Researcher: The surface this antibody Fv covers is mostly helical, with some loop and strand, and belongs to a putative lumazine-binding protein from Bordetella trematum.

The target is: MNAHTQDFSDICDVLQHYFDGLYHGDLTRLAQVFHPQAVYATAVPHEPLILHMEAYFEIVKNRCSPAFKNEARIDEVLSIERVGPVTALAKVRCAIADKRFVDLLSLIRAGGRWQIMAKVFHYELEGGTVA

The starting Fv, numbered sequentially along each chain, is: VH: EVQLQESGPSLVKPSQTLSLTCSVTGDSRNLPGWSWIRKFPGNKLEYMGYILGERITSYHPSLKSRISITRDTSKNQYYLQLNSVTTEDTATYYCASILDDVWGAGTTVTVSS VL: DIVLTQSPATLSVTPGDSVSLSCRASQSVNDNLHWYQQKSHESPRLLIKYASTRVSGIPSRFSGSGSGTDFTLSINSVETEDFGMYFCQQNYGHRFTFGGGTKLEIK

Here is the predicted structure of the unmutated complex.
């Protein structure tokens, strides 16, 4: 009974750390909410890009964060769907530079915490459709 | 339950390299990274650096030319090397998880002739 | 480098007193400020993460507040087991630093 309420709260906390980690370029915050074996994947704009976490974190490390550039945040949780006690899917929106993301975040519960196991996403450029 | 244990020499001569090992036991597959922290005489802590995954490292600027943190995934160990030590490197050395509050017991290293 | 300045350096109190420990950062660290306790002959113990989130198992008499550059650890009604060293630590960006520490001791 209380497990369902606690799970939603825990998933929301993971999503908040995800948004804050992206906005600030905060690697260790992101590393806490991603499973170390998680996958980052997109096929936008033309070729699939499929990364494991270390390569993804190198991208985050090497870019100028939205917070440093004082960019506006548009973080939004669109939906959270639970599938049994240890599996969930979250659909979220965020922005980095001129890119507007919709992320499909698959989550698992293991080792006493929820972690993102896959980030699969689409993005569009501000004011248009990705070519 | 994840446990950490430091091992290595308790006495090192000046100008030598200090080498320490952190052995990780228990299921640590969901923990992303590991750090070395030291406590000087006088109760001062220094965050020496960390490793995320296999090769993403960050080091305290004062140590950057002398420090290396590496990992052996097959042995579930990670390592500290500190080159060209001086008596000012005398401290208790801890290995720890990043913000998951898992610590080794610490190992005291004295740098002396 | 981000420098964390803790004050006071030493705080002498009687059990039952309520106290506040200060940590000031040389530049904004957002909420990336964490508080540790270290008692004699023990490893450090994480009390508060991300400025205000109490770690599971930490007594409710411990609380944290602040953001940006000014942070406070509060202990309501100090107990005898609370005496020891207290450190703040920041992890904003890729280089992590500790403050100089506050010693909490019995009056």
């Amino acid at each position: 009974m209380n497990a369902h309420t606690q799970d939603f709260s825990d998933i929301c906390d993971v999503l908040q750390h995800y948004f804050d980690g992206l906005y600030h370029g905060d690697l260790t915050r992101l590393a806490q909410v991603f499973h170390p074996q998680a996958v980052y994947a997109t096929a936008v704009p033309h070729e699939p890009l499929i990364l494991h976490m270390e390569a993804y974190f190198e991208i985050v490390k090497n870019r100028c964060s939205p917070a440093f550039k004082n960019e506006a945040r548009i973080d939004e949780v669109l939906s959270i769907e639970r599938v049994g006690p240890v599996t969930a899917l979250a659909k979220v929106r965020c922005a980095i530079a001129d890119k507007r993301f919709v992320d499909l975040l698959s989550l698992i519960r293991a080792g006493g915490r929820w972690q993102i196991m896959a980030k699969v996403f689409h993005y569009e450029l501000e004011g248009g459709t990705v070519a | 339950e994840v446990q950490l244990q430091e091992s290595g020499p308790s006495l090192v001569k000046p100008s030598q390299t200090l080498s320490l090992t952190c052995s990780v036991t228990g299921d640590s597959r969901n923990l992303p990274g590991w750090s070395w922290i030291r406590k000087f005489p006088g109760n001062k802590l220094e965050y020496m650096g960390y490793i995320l995954g296999e090769r993403i490292t960050s080091y305290h600027p004062s140590l950057k030319s002398r420090i290396s943190i590496t990992r052996d995934t097959s042995k579930n160990q990670y390592y500290l090397q500190l080159n060209s030590v001086t008596t000012e490197d005398t401290a208790t050395y801890y290995c720890a998880s990043i913000l998951d509050d898992v610590w080794g017991a610490g190992t005291t290293v004295t740098v002396s002739s | 480098d981000i420098v964390l300045t803790q004050s006071p350096a030493t705080l002498s109190v009687t059990p039952g007193d309520s106290v506040s420990l200060s940590c000031r950062a040389s530049q904004s660290v957002n909420d990336n400020l964490h508080w540790y306790q270290q008692k004699s002959h023990e490893s450090p113990r994480l009390l508060i993460k991300y400025a205000s989130t109490r770690v599971s198992g930490i007594p409710s008499r411990f609380s944290g507040s602040g953001s940006g550059t000014d942070f406070t650890l509060s202990i309501n009604s100090v107990e005898t087991e609370d005496f020891g060293m207290y450190f703040c630590q920041q992890n904003y960006g890729h280089r992590f630093t500790f403050g100089g520490g506050t010693k909490l001791e019995i009056k």

Modeller: The heavy chain reaches target Ala31, Glu54 and Arg113, the light chain covers target His24, Asp26 and Arg29, and both meet target Thr28. All structures and binding effects here are computed, not measured, and may be mistaken. Each round is compared with the template, the best design so far.

Researcher: Does heavy Ile56 to Tyr with light Tyr50 to Lys improve binding?

Modeller: No, predicted binding declines sharply. Heavy Ile56 rests against target Glu54 and Glu58, while light Tyr50 lies against target His17 and Arg29 and hydrogen-bonds to Gln32. The variant cannot be placed reliably, so repulsion between lysine and target Arg29 is only a guess.

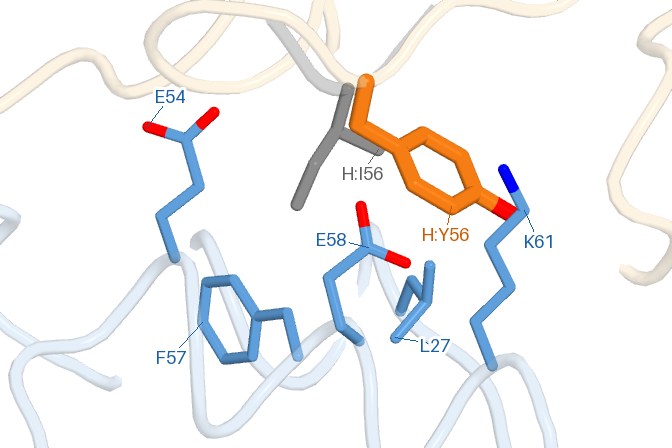
Heavy Ile56 to Tyr, overlaid on the template's pose near target Glu54, Phe57 and Glu58, with the old side chain gray, the new orange and target residues blue. The close-ups each come from a single predicted structure, whose polar contacts are dashed; some don't hold up in repeat predictions, and the text doesn't count them.

Researcher: What's the outcome of heavy Pro32 to Ala with heavy Tyr50 to Phe?

Modeller: No meaningful shift is predicted, so the template stays. Heavy position 32 trades target Ala31 for Pro36. The phenylalanine still meets target Thr28, suggesting that the hydroxyl is dispensable.

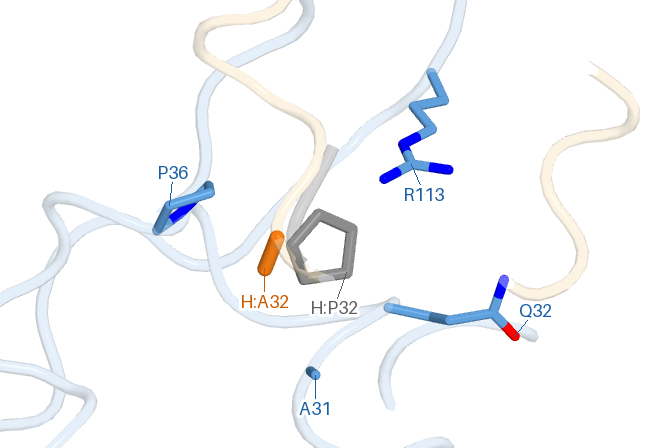
Heavy Pro32 to Ala near target Ala31 and Pro36.

Researcher: How does heavy Asn30 to Ser alter the interaction?

Modeller: It leaves the modelled interaction essentially unaltered and is not kept. The backbone still hydrogen-bonds to target Gln115 but no longer to Arg113, a bond that apparently matters little.

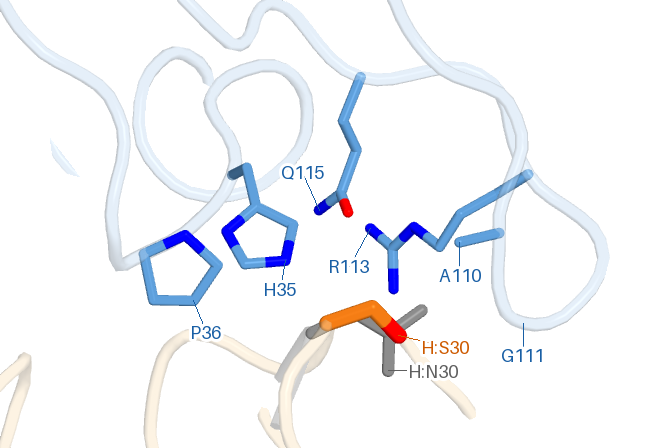
Heavy Asn30 to Ser near target Arg113 and Gln115.

Researcher: Is binding better with heavy Asn30 to Asp and heavy Leu99 to Asn?

Modeller: No, predicted binding declines. Aspartate keeps only the backbone bond to target Gln115, as serine does, and heavy position 99 lets go of target Gln32. The added charge or the lost contact could be responsible.

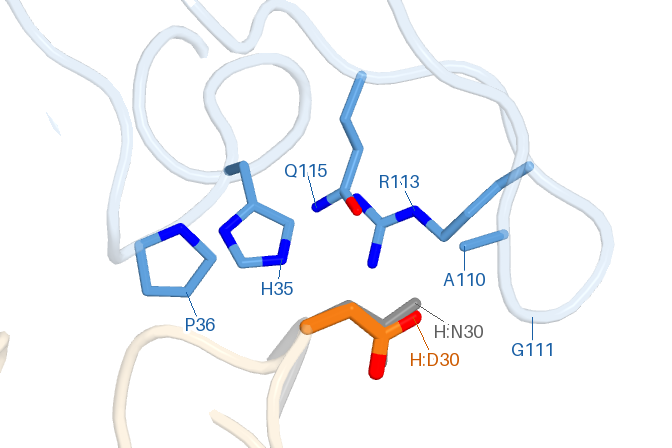
Heavy Asn30 to Asp near target Arg113 and Gln115.

Researcher: What comes of heavy Arg29 to Ser with light Ala51 to Thr?

Modeller: A predicted improvement, and this becomes the template. Heavy position 29 only grazes target His35 and Pro36 either way, light position 51 makes no lasting contact, and heavy Arg55 loses its salt bridge to target Glu54. The contacts don't explain the gain.

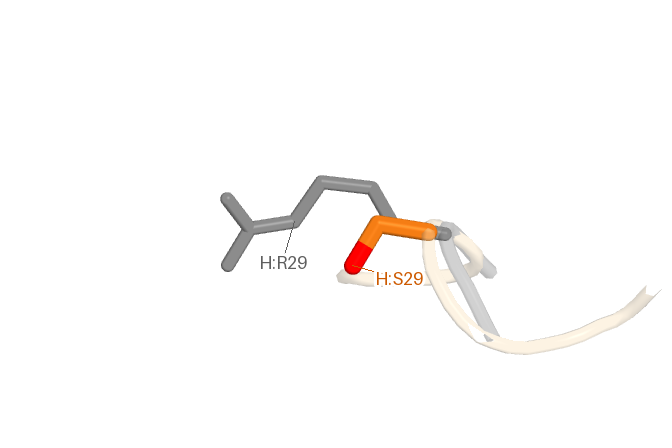
Heavy Arg29 to Ser, with no target residue close enough to draw.

Researcher: How do heavy Glu54 to Arg and heavy Ile98 to Gln affect the interaction?

Modeller: It is greatly diminished in the prediction, although the new arginine and heavy Arg55 both form salt bridges with target Glu54. Glutamine gives up the isoleucine's packing against target Thr28 and its backbone bond to Gln32. Heavy Tyr50 and light Asn91 also lose target Thr28, so disruption around that threonine plausibly outweighs the charge pairing.

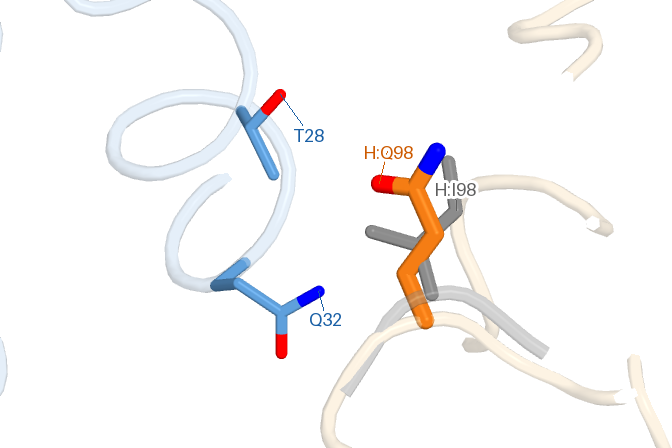
Heavy Ile98 to Gln near target Thr28 and Gln32.

Researcher: Does heavy Leu99 to Ser improve on the template?

Modeller: No, predicted binding is on a par, and leucine stays. In this template it only brushes target Gln32, and serine is similarly peripheral. Heavy Tyr50 loses target Thr28 and heavy Ile98 its backbone bond, while heavy Arg55 regains its salt bridge, with no net effect.

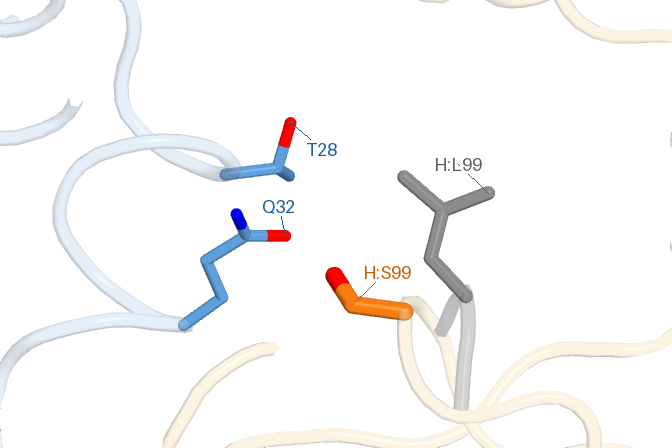
Heavy Leu99 to Ser near target Thr28 and Gln32.

Researcher: What's the outcome of light His94 to Asn?

Modeller: An improvement is predicted, and it joins the template. Histidine has no stable contact, whereas asparagine hydrogen-bonds to the backbone of target Gly25 and Leu27 and nestles against that leucine. A compact amide seems well matched to this exposed backbone. Light Lys49 also gains a hydrogen bond to target Gln32.

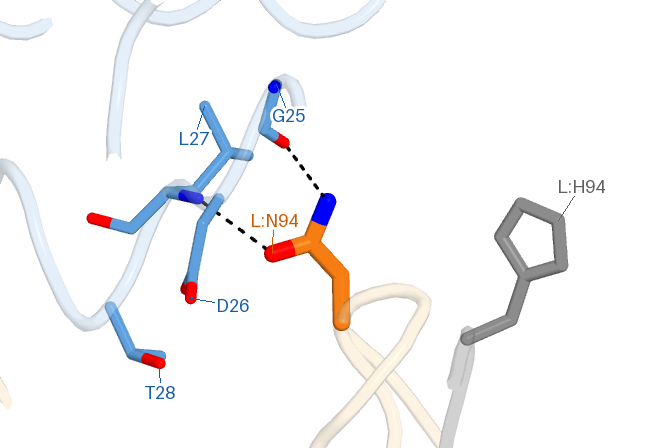
Light His94 to Asn near target Gly25, Asp26 and Leu27.

Researcher: What does light Asn32 to Arg do to the interaction?

Modeller: The computed interaction is severely diminished. Asparagine hydrogen-bonds to target Asp26 and Arg29, which are oppositely charged. No dependable pose emerges for the variant, but arginine may be too large for a site that suits a small, neutral partner.

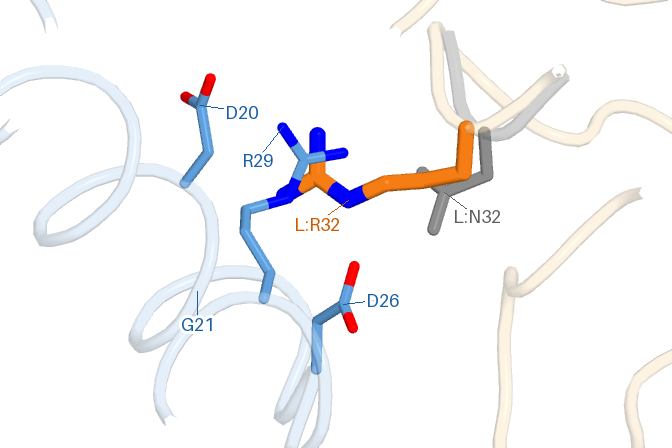
Light Asn32 to Arg, overlaid on the template's pose near target Asp26 and Arg29.

Researcher: Does heavy Gly53 to Lys strengthen binding?

Modeller: No, binding is expected to decline. Glycine just skims target Glu54. Lysine reaches target Pro36 and hydrogen-bonds to the backbone of Ala31, but brings its positive charge near Arg113. Neighbouring contacts rearrange, and the backbone bonds from heavy Asn30 to target Gln115 and heavy Glu54 to target Glu54 disappear. The loop may accommodate a side chain poorly here.

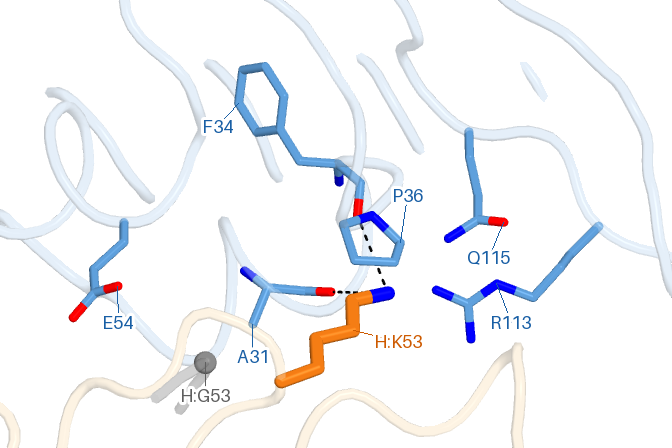
Heavy Gly53 to Lys near target Ala31, Pro36 and Arg113.

Researcher: What results from heavy Leu31 to Ile with heavy Pro32 to Phe?

Modeller: A predicted improvement, and both enter the template. Heavy position 31 stays marginal. Where proline meets only target Ala31, phenylalanine also reaches Pro36, Met53, Glu54 and Phe57, and heavy Leu52 gains target Phe57. The ring probably helps by filling a largely hydrophobic patch, though it is not tested alone.

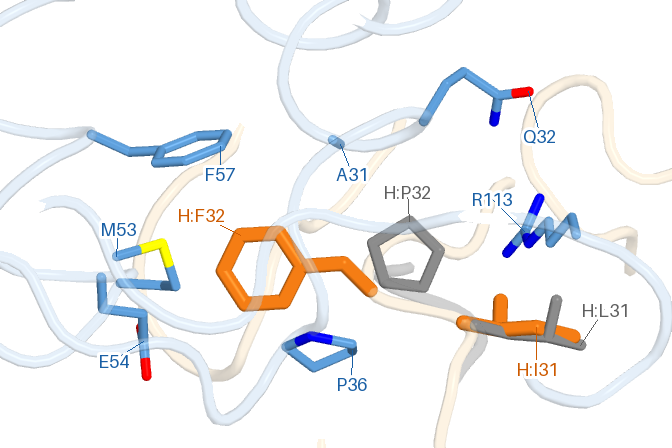
Heavy Pro32 to Phe and heavy Leu31 to Ile near target Ala31, Pro36, Met53 and Phe57.

Researcher: How do heavy Ser29 to Asp and light Asp31 to Glu alter the interaction?

Modeller: The modelled interaction is diminished. Heavy position 29 remains on the fringe. Light Asp31 forms a salt bridge with target Arg29 despite the like charge of target Asp20 nearby, and the longer glutamate loses it. That loss is the likelier cause.

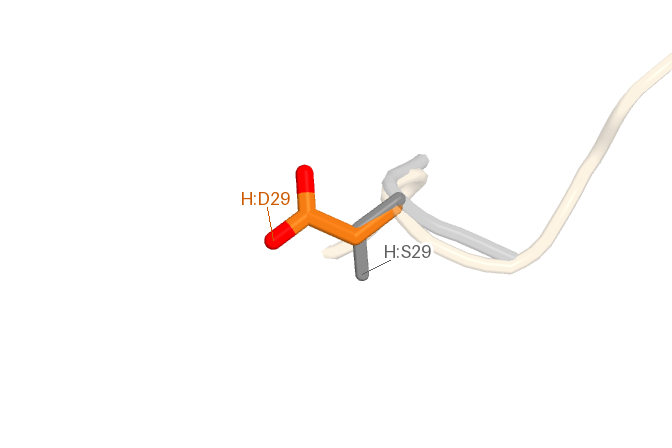
Heavy Ser29 to Asp, with no target residue close enough to draw.

Researcher: Is binding improved by heavy Gly53 to Asp with light Asp31 to Leu?

Modeller: No, predicted binding falls steeply, and the variant's placement is uncertain. Leucine cannot form the salt bridge to target Arg29, and aspartate adds bulk and charge close to target Glu54. Either could contribute.

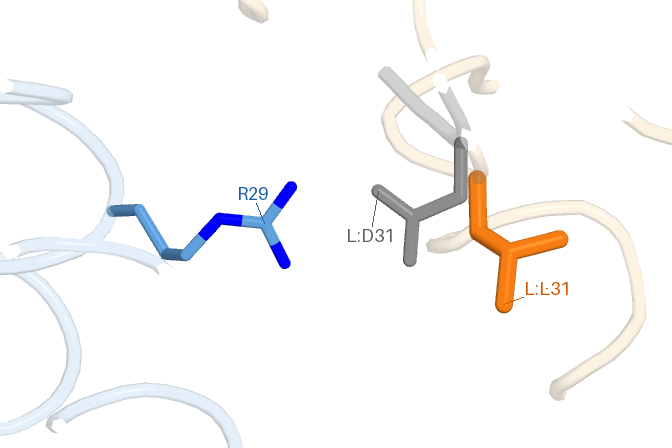
Light Asp31 to Leu, overlaid on the template's pose near target Arg29.

Researcher: What's the outcome of heavy Arg55 to His with light Asn32 to Tyr?

Modeller: A large predicted reduction. Histidine preserves the contacts with target Glu54. Tyrosine spreads over target His24, Asp26 and Arg29, keeping the hydrogen bond to Asp26 but not to Arg29. Heavy Phe32 loses target Glu54, and light Asn94 stops packing against target Leu27. Bulk at light position 32 is again suspect, though the histidine may share responsibility.

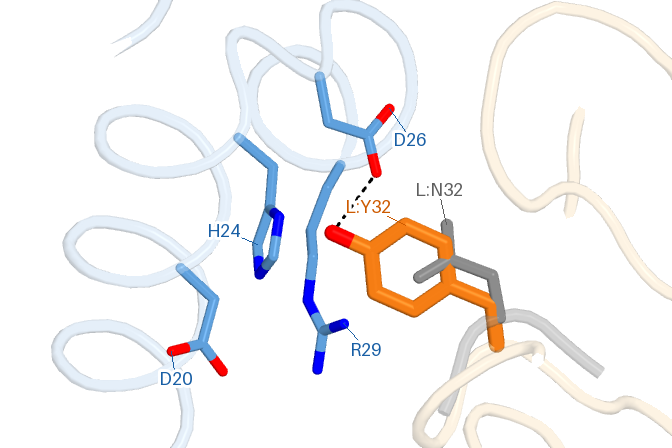
Light Asn32 to Tyr near target His24, Asp26 and Arg29.

Researcher: How do heavy Leu99 to Ile and light Tyr50 to Gly change the interaction?

Modeller: The predicted interaction is much diminished. Isoleucine gains packing against target Gln32 and Arg113, but glycine leaves target His17 and Arg29 without the tyrosine's cover, and light Asn30 loses its hydrogen bond to target His24. Since heavy position 99 tolerates serine, I suspect the missing ring.

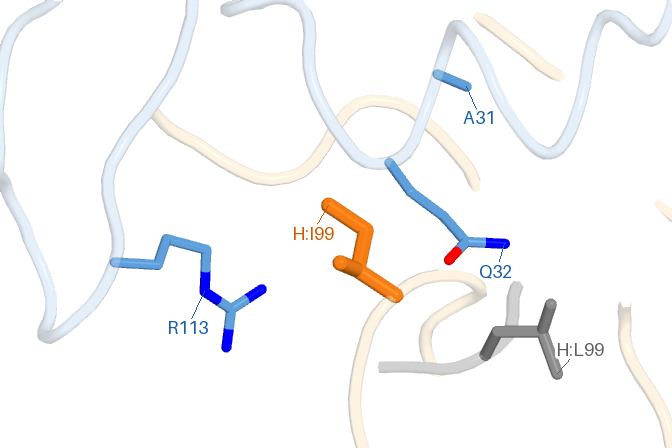
Heavy Leu99 to Ile near target Gln32 and Arg113.

Researcher: Does heavy Asp100 to His improve binding?

Modeller: No, predicted binding declines. Aspartate forms a salt bridge with target Arg113, while histidine holds no persistent contact. Heavy Phe32 and Leu99 pick up contacts as others slip, which apparently cannot replace the charge pair.

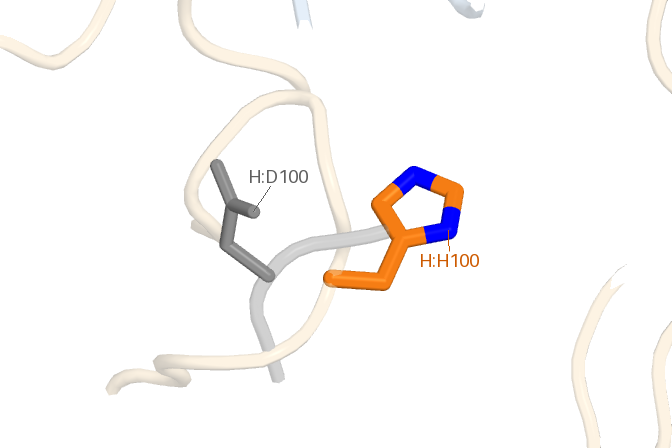
Heavy Asp100 to His, with the template overlaid on the new pose and no target residue close enough to draw.

Researcher: Which design is best overall?

Modeller: The one carrying heavy Arg29 to Ser, Leu31 to Ile and Pro32 to Phe, plus light Ala51 to Thr and His94 to Asn. It is predicted to bind far better than the start, with a confidently modelled interface.

Its sequence is: VH: EVQLQESGPSLVKPSQTLSLTCSVTGDSSNIFGWSWIRKFPGNKLEYMGYILGERITSYHPSLKSRISITRDTSKNQYYLQLNSVTTEDTATYYCASILDDVWGAGTTVTVSS VL: DIVLTQSPATLSVTPGDSVSLSCRASQSVNDNLHWYQQKSHESPRLLIKYTSTRVSGIPSRFSGSGSGTDFTLSINSVETEDFGMYFCQQNYGNRFTFGGGTKLEIK

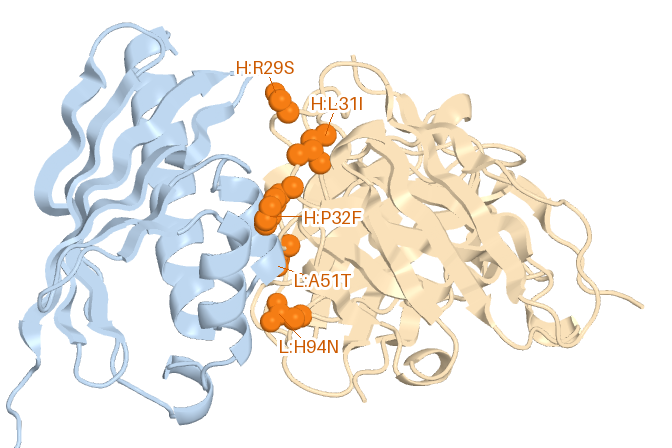
The whole final complex, with the target pale blue, the binder pale orange and side chains that differ from the start as orange spheres.

Researcher: What does this target want from a binder?

Modeller: The predictions favor small polar side chains around target Gly25 to Arg29: asparagine at light 94 for the backbone, and at light 32 for target Asp26 and Arg29. They also favor aspartate at heavy 100 opposite target Arg113 and, less certainly, at light 31 opposite target Arg29.

Paired substitutions point to an aromatic ring at heavy 32 for the patch around target Pro36, Met53 and Phe57, tyrosine at light 50 over target His17 and Arg29, and hydrophobic packing from heavy 98 against target Thr28. Heavy positions 30 and 99 each tolerate serine.

The predictions argue against bulk at light 32, replacing heavy Gly53 with a charged residue, and placing like charges together. Added contacts do not appear to pay when they come with losses around target Thr28, Arg29 or Arg113.